# A helical minibinder for 7,8-dihydroneopterin aldolase

The binder covers a surface of 7,8-dihydroneopterin aldolase, from an unclassified Synechococcus, where strands, a short helical segment and loops meet. The strands present histidine and arginine, the helical segment exposes leucines and glutamates, and one loop is rich in proline. Two helices of the 64-residue binder lie against this patch.

Target sequence: MSQTRLVLRGLSFHAHHGYRPEEALLGARFVVDVELQLALVPQEDDLAHTVDYAQVYEAVREEVTQQRYRLIETLADRIAERLWQSYPQVEALTVRVHKPQAPLPGLFDDVYVEIVRHRSSNS

Starting binder sequence: SPRIREQIIVENAIDKLKKKYYYTQFRLKEKDIGGRERKILEKLQKKLEKKIMKLVKRVTELQQ

In silico complex, binder last:
């Protein structure tokens, strides 16, 4: 049984999410990864039979740039919820929100949160 | 595109300045900081803030 995973990786935006006042003032770079596990194998070479990644990108862009949240967990949850509701054919999704400019005093590569959702098969 | 290349350059500059900015903030909160060092770092924090805000204005324009 073939399965398809659509991945949008490294979607980068400047936005003002964050808990500290200086984060609201200065903003930061946020990077979003989205992975969508599709329940159906496309049978025709047509956009109507799959998830349109351009629409996924725009949904993410809207959530990141047109809203402001204190926690990246909240931002990640809102992105995940929007995609979950928009694409019932998606069997599982992963959303990562990275904040590489997190307000920490040391050297580090990244800080991120990851949210994973699966459609229930137990009930 | 030249616009995307400039956006990358500006974002990298912001990243470097924010590392310094947050280091100064954490240093200012440490209990062993002396009065002279505090005054120096408070000045530096203000200068970094102004530089970062100018770059943020530019990246926002580039992002559309």
């Amino acid at each position: 049984m073939s399965q398809t995973r659509l991945v949008l990786r490294g979607l980068s935006f400047h936005a003002h999410h964050g808990y500290r006042p200086e984060e609201a003032l200065l903003g930061a770079r946020f990077v979003v990864d989205v992975e969508l596990q599709l329940a159906l194998v496309p049978q025709e070479d047509d956009l109507a039979h799959t998830v349109d990644y351009a629409q996924v990108y725009e949904a993410v862009r809207e959530e990141v740039t047109q809203q402001r949240y204190r926690l990246i967990e909240t931002l990640a949850d809102r992105i995940a919820e929007r995609l979950w509701q928009s694409y019932p054919q998606v069997e599982a999704l992963t959303v990562r929100v990275h904040k590489p400019q997190a307000p920490l005093p040391g050297l580090f590569d990244d800080v991120y949160v990851e949210i994973v959702r699966h459609r229930s098969s137990n009930s | 595109s030249p616009r995307i290349r400039e956006q990358i350059i500006v974002e990298n500059a912001i990243d470097k300045l924010k590392k310094k900015y947050y280091y100064t903030q954490f240093r200012l909160k440490e209990k062993d900081i002396g009065g002279r060092e505090r005054k120096i770092l408070e000045k530096l924090q203000k200068k970094l803030e102004k530089k970062i805000m100018k770059l943020v204005k530019r990246v926002t324009e580039l992002q559309q």

Nothing here has been measured: the structures and the effects on binding all come from computation. Each design makes one mutation in the running best, which is initially the starting binder.

## The helical segment and the proline-rich loop

The first design changes binder Met53 to Val, where the methionine on helix 2 rests against target Leu25. The mutation is predicted to be tolerated, and the running best is unchanged. Valine still reaches Leu25, which suggests that a shorter nonpolar side chain suffices.

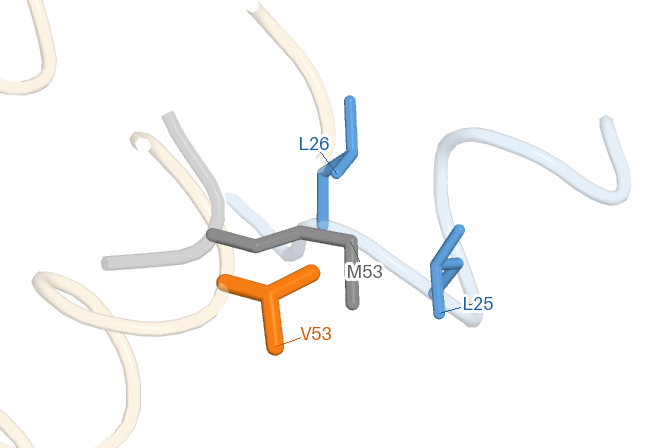
Met53 to Val beside target Leu25 and Leu26, with the old side chain gray, the new one orange and target residues blue. These views use one predicted model apiece and draw its polar contacts as dashes; the text follows the consensus of the predictions, so the two can differ.

On helix 1, Phe26 to Trp enlarges a ring that lies across target Pro103, Leu104 and Pro105. Predicted binding is about the same, so Phe26 stays. Tryptophan touches only Pro105, and the contacts do not explain why this narrower reach costs so little.

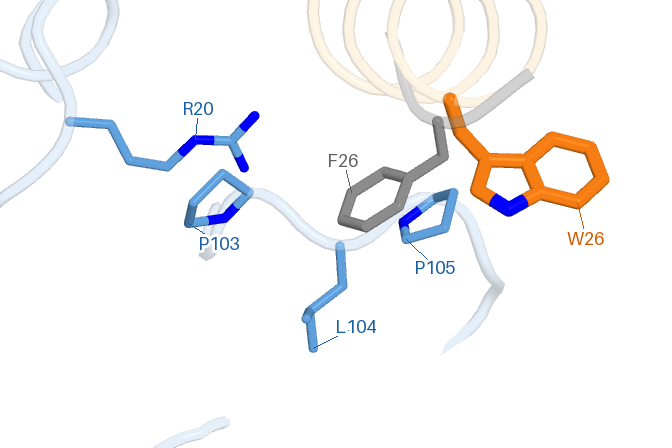
Phe26 to Trp with target Arg20, Pro103, Leu104 and Pro105.

Lys19 to Arg alters a binder residue with no lasting target contact. The exchange is predicted to be harmless and is not kept. Arginine only grazes target Leu107 and Phe108, probably too lightly to matter.

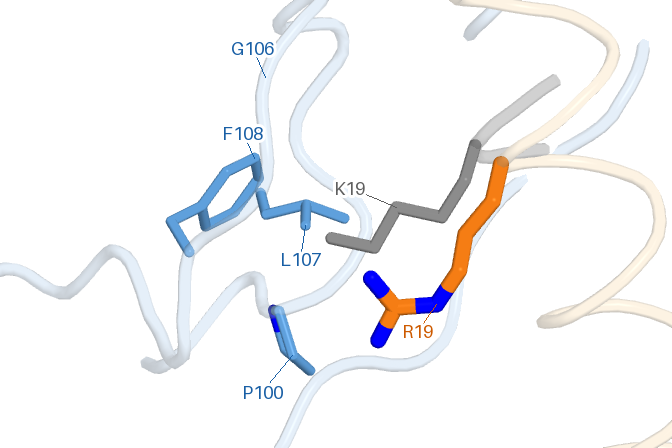
Lys19 to Arg near target Pro100, Gly106, Leu107 and Phe108.

Lys19 to Leu removes the charge from that same unengaged position. It is predicted to be neutral, and lysine remains. Leucine finds no steady partner either, so this side chain seems to contribute little.

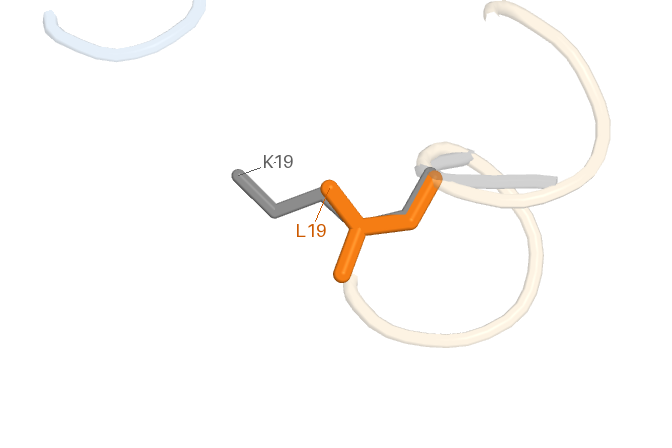
Lys19 to Leu, with the old binder superimposed on the new pose and no target residue near enough to draw.

## The strand surface and the polar rim

Glu11 to Met replaces a binder side chain that lies against target Arg29. This is predicted to improve binding greatly, and the design becomes the running best. Methionine spans target Ser12, Phe13, His14 and Arg29. Nearby, binder Ile14 meets His14, while binder Asn12 gains a hydrogen bond and Asp15 a salt bridge, both to Arg29. Binder Lys18 loses its hydrogen bond to target Gln101, and binder Gln25 its packing against target Glu22. A flexible nonpolar chain probably seats the helix better on the strands, letting its neighbors engage the arginine.

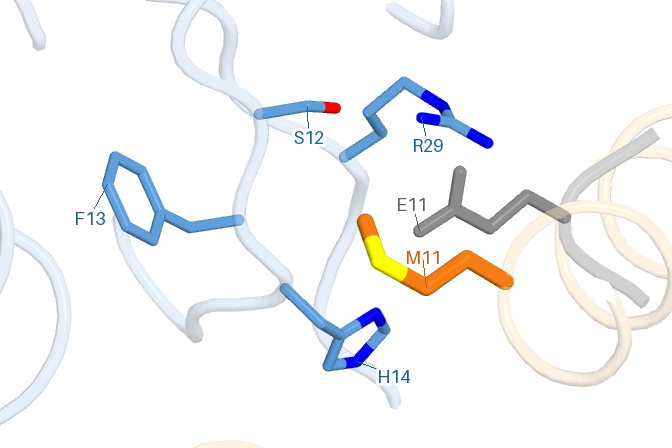
Glu11 to Met with target Ser12, Phe13, His14 and Arg29.

Met11 to Phe puts a ring where methionine spans those strand residues. The mutation is predicted to be harmful, so Met11 is retained. Phenylalanine touches target Ser12, Phe13 and His14 but misses Arg29, which also loses its bonds to binder Asn12 and Asp15. The rigid ring may fit poorly with that polar network.

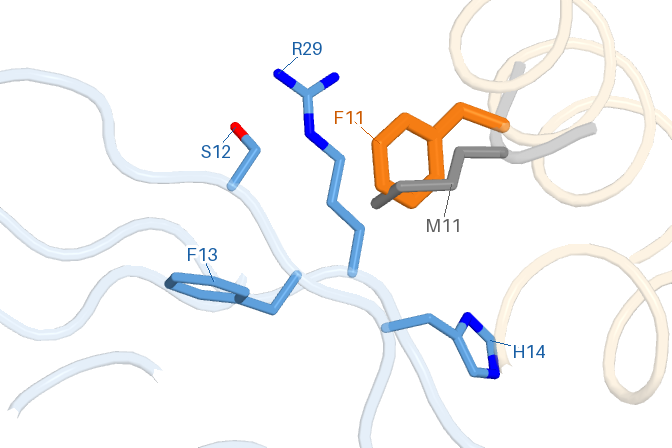
Met11 to Phe with target Ser12, Phe13, His14 and Arg29.

Farther along the helix, Gln25 to Lys changes a residue that hydrogen-bonds to target Arg20 and Glu22. Little change in binding is predicted, and the running best stands. Lysine lies against Glu22 and forms a salt bridge with it, apparently an even trade for the hydrogen bonds.

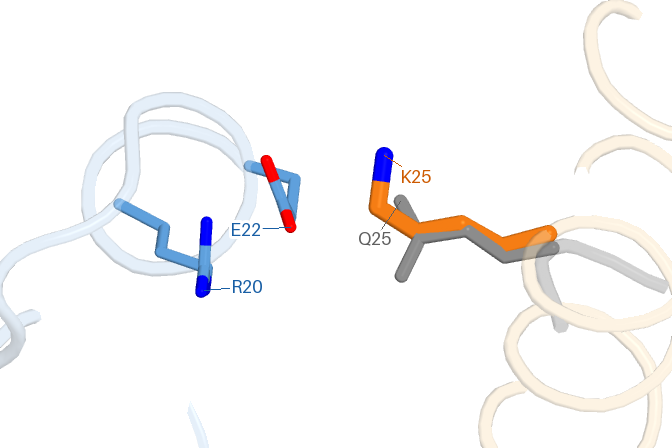
Gln25 to Lys beside target Arg20 and Glu22.

Met11 to Lys introduces a positive charge where methionine contacts target Ser12, Phe13, His14 and Arg29. It is predicted to be severely damaging and is set aside. The binder cannot be placed reliably, so its contacts are unknown. Repulsion from Arg29 and the cost of burying a charge are plausible causes.

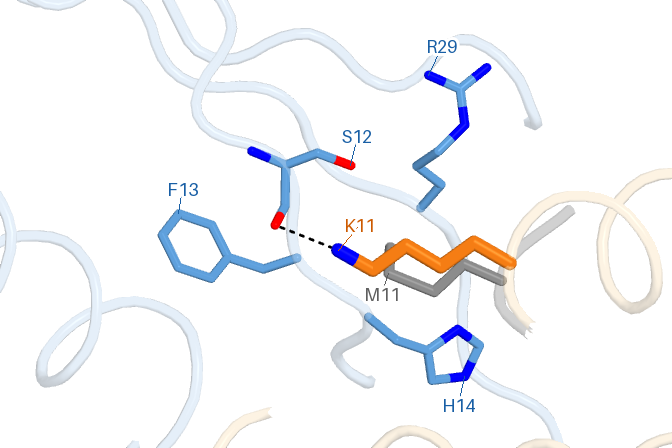
Met11 to Lys with target Ser12, Phe13, His14 and Arg29.

## The histidines and leucines beneath helix 2

Val56 to Ser places a hydroxyl where the binder's valine touches target His14. The mutation is predicted to be advantageous, and Ser56 joins Met11 in the running best. Serine keeps that contact and hydrogen-bonds to target His14, His16 and the backbone of Leu26. It likely satisfies polar groups that valine can only cover.

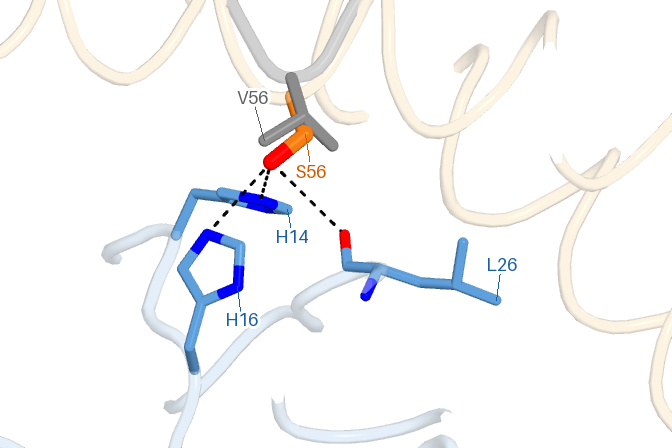
Val56 to Ser among target His14, His16 and Leu26.

Met53 to Val, now in this new background, again shortens the side chain resting on target Leu25. Predicted binding hardly moves, and Met53 stays. Valine preserves the contact, as it did in the starting binder.

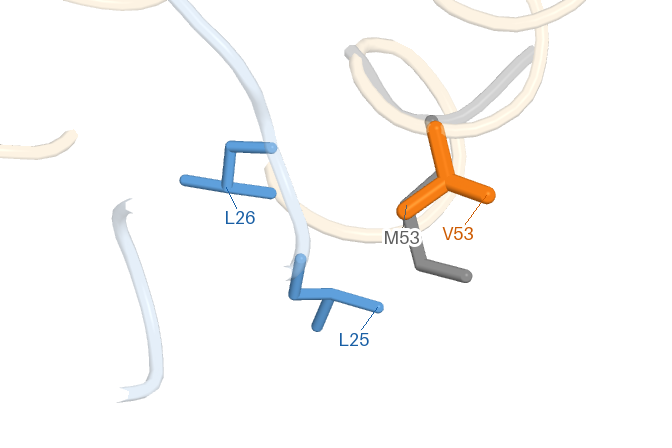
Met53 to Val with target Leu25 and Leu26.

Next door, Ile52 to Trp enlarges a residue that sits against target Leu26. This is predicted to impair binding and is not carried forward. Tryptophan touches target Glu22 and Leu26 and hydrogen-bonds to the Gly27 backbone. Binder Lys18 leaves that backbone for bonds to target Glu23 and Gln101, while binder Ile14 and Tyr21 lose target His14 and Leu26, respectively. The bulky ring seems to gain its contacts by disturbing helix 1.

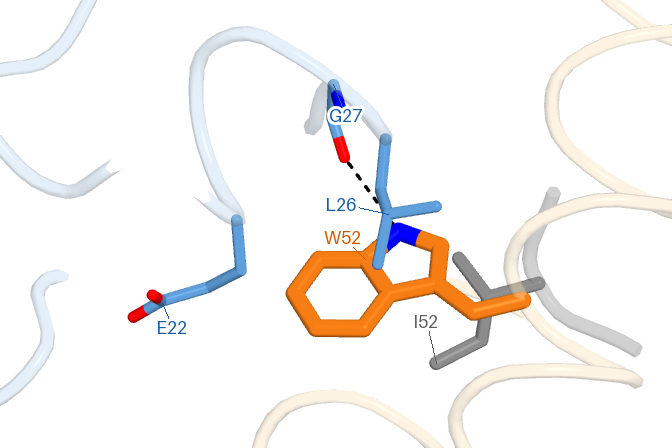
Ile52 to Trp with target Glu22, Leu26 and Gly27.

## The strands and their adjoining loops

Asn12 to Gln lengthens the binder amide that hydrogen-bonds to target Arg29. The mutation is predicted to be damaging, and Asn12 remains. Glutamine makes no stable contact, suggesting that the bond depends on side-chain length.

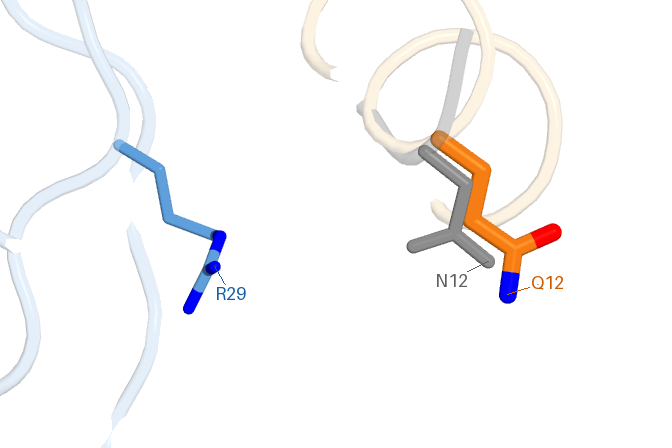
Asn12 to Gln beside target Arg29.

Lys19 to Ser shortens a residue that has no consistent partner in the running best. It is predicted to be tolerated but is not adopted. Serine is likewise unengaged, which fits the results for arginine and leucine here.

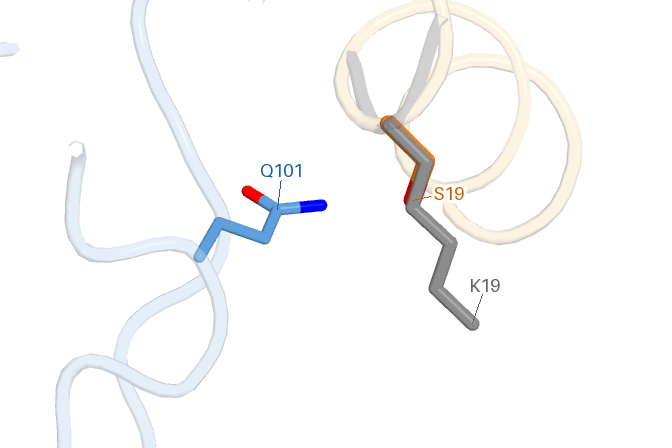
Lys19 to Ser near target Gln101.

Asp15 to His replaces the binder carboxylate paired with target Arg29. Binding is predicted to be greatly impaired, so Asp15 stays. Histidine hydrogen-bonds to target Gln101 instead, and farther along the helix contacts with target Ala28, Arg20 and Pro103 are lost. Losing the salt bridge while adding bulk may shift the helix.

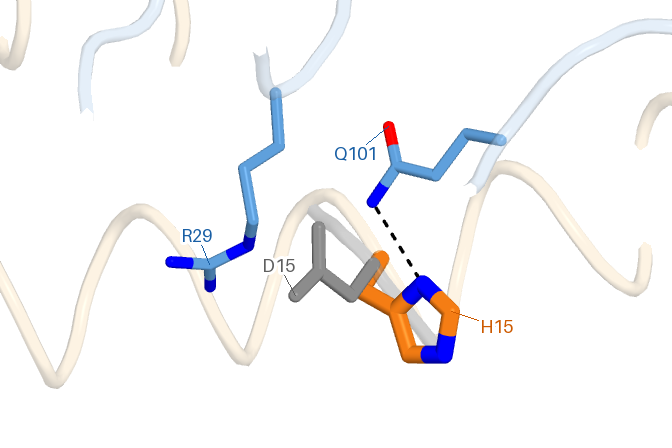
Asp15 to His with target Arg29 and Gln101.

Asp15 to Gly removes the same partner of target Arg29 and leaves no side chain. This design is predicted to be harmful to binding and is dropped. Glycine merely brushes target Gln101. Both replacements point to the value of the salt bridge, although glycine may also loosen the helix.

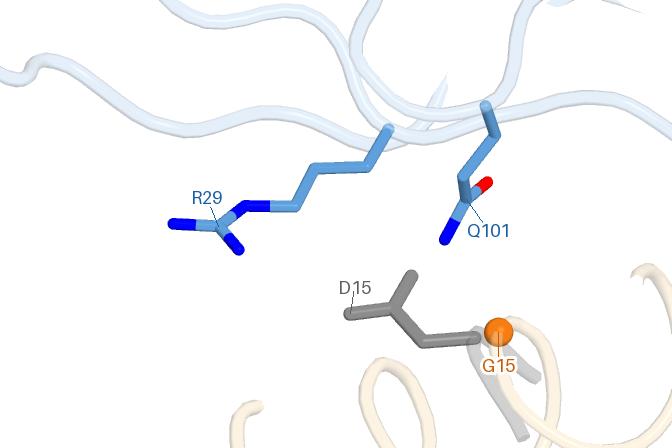
Asp15 to Gly with target Arg29 and Gln101.

Near the binder's C terminus, Gln63 to Lys changes a residue that lies against target His14 and hydrogen-bonds to its backbone. The prediction is impaired binding, and Gln63 is kept. Lysine holds no steady contact. Binder Gln64 takes over the His14 interactions and touches target Phe13, but apparently does not compensate fully.

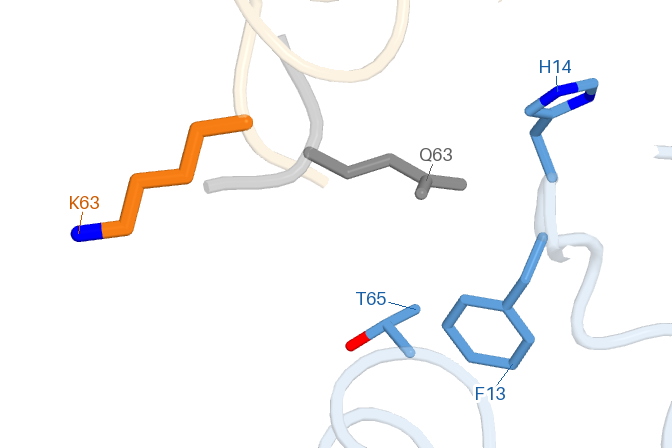
Gln63 to Lys with target Phe13, His14 and Thr65.

Lys18 to Leu replaces a binder residue that hydrogen-bonds to the target's Gly27 backbone and touches Ala28 and Gln101. The mutation is predicted to be very helpful, making this design the running best. Leucine gives up the hydrogen bond and nestles among target Leu26, Ala28 and Gln101. Binder Tyr22 also gains contact with target Glu22, and binder Glu49 moves from target Leu26 to Leu25. Leucine probably fills this site without the cost of drawing a charged group out of water.

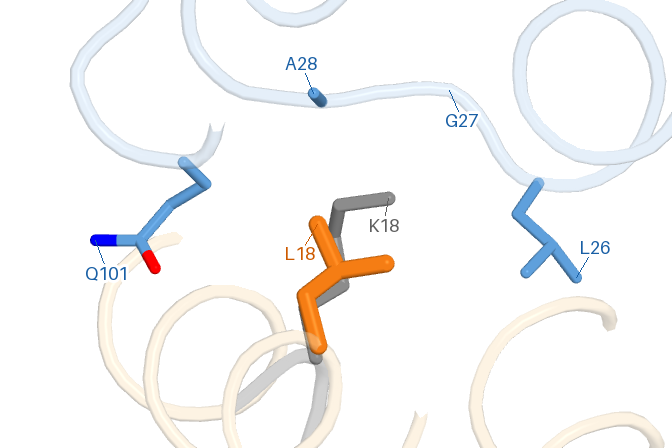
Lys18 to Leu among target Leu26, Gly27, Ala28 and Gln101.

## The interface as a whole

The best design overall combines Glu11 to Met, Lys18 to Leu and Val56 to Ser. It is predicted to bind far better than the starting binder, and its interface is modelled with confidence.

Final binder sequence: SPRIREQIIVMNAIDKLLKKYYYTQFRLKEKDIGGRERKILEKLQKKLEKKIMKLSKRVTELQQ

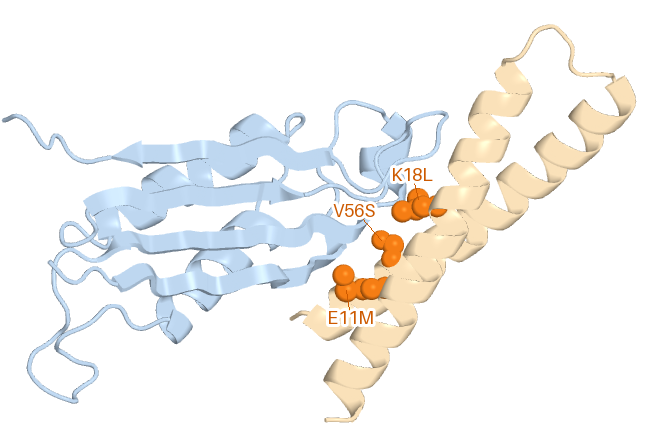
The final complex, with the target pale blue, the binder pale orange and the side chains that differ from the start as orange spheres.

On binder helix 1, the predictions favor nonpolar packing beside well-placed polar groups. Position 11 suits a flexible methionine over the target strands, and position 18 a leucine beside target Leu26 and Ala28. Between them, the short amide of Asn12 and the carboxylate of Asp15 hold target Arg29. Binder Tyr21, Tyr22 and Phe26 cover the helical segment and proline-rich loop, though the tyrosines are untested.

On helix 2, the predictions favor a moderately sized nonpolar residue at 52, a small hydroxyl at 56 for the target histidines, and glutamine at 63 for the backbone of target His14. Binder positions 19, 25, 26 and 53 accept the replacements tried with little predicted effect. The changes to avoid, on the same evidence, are a charge or rigid ring at 11, a longer amide at 12, loss of the acid at 15, a bulky ring at 52 and lysine at 63.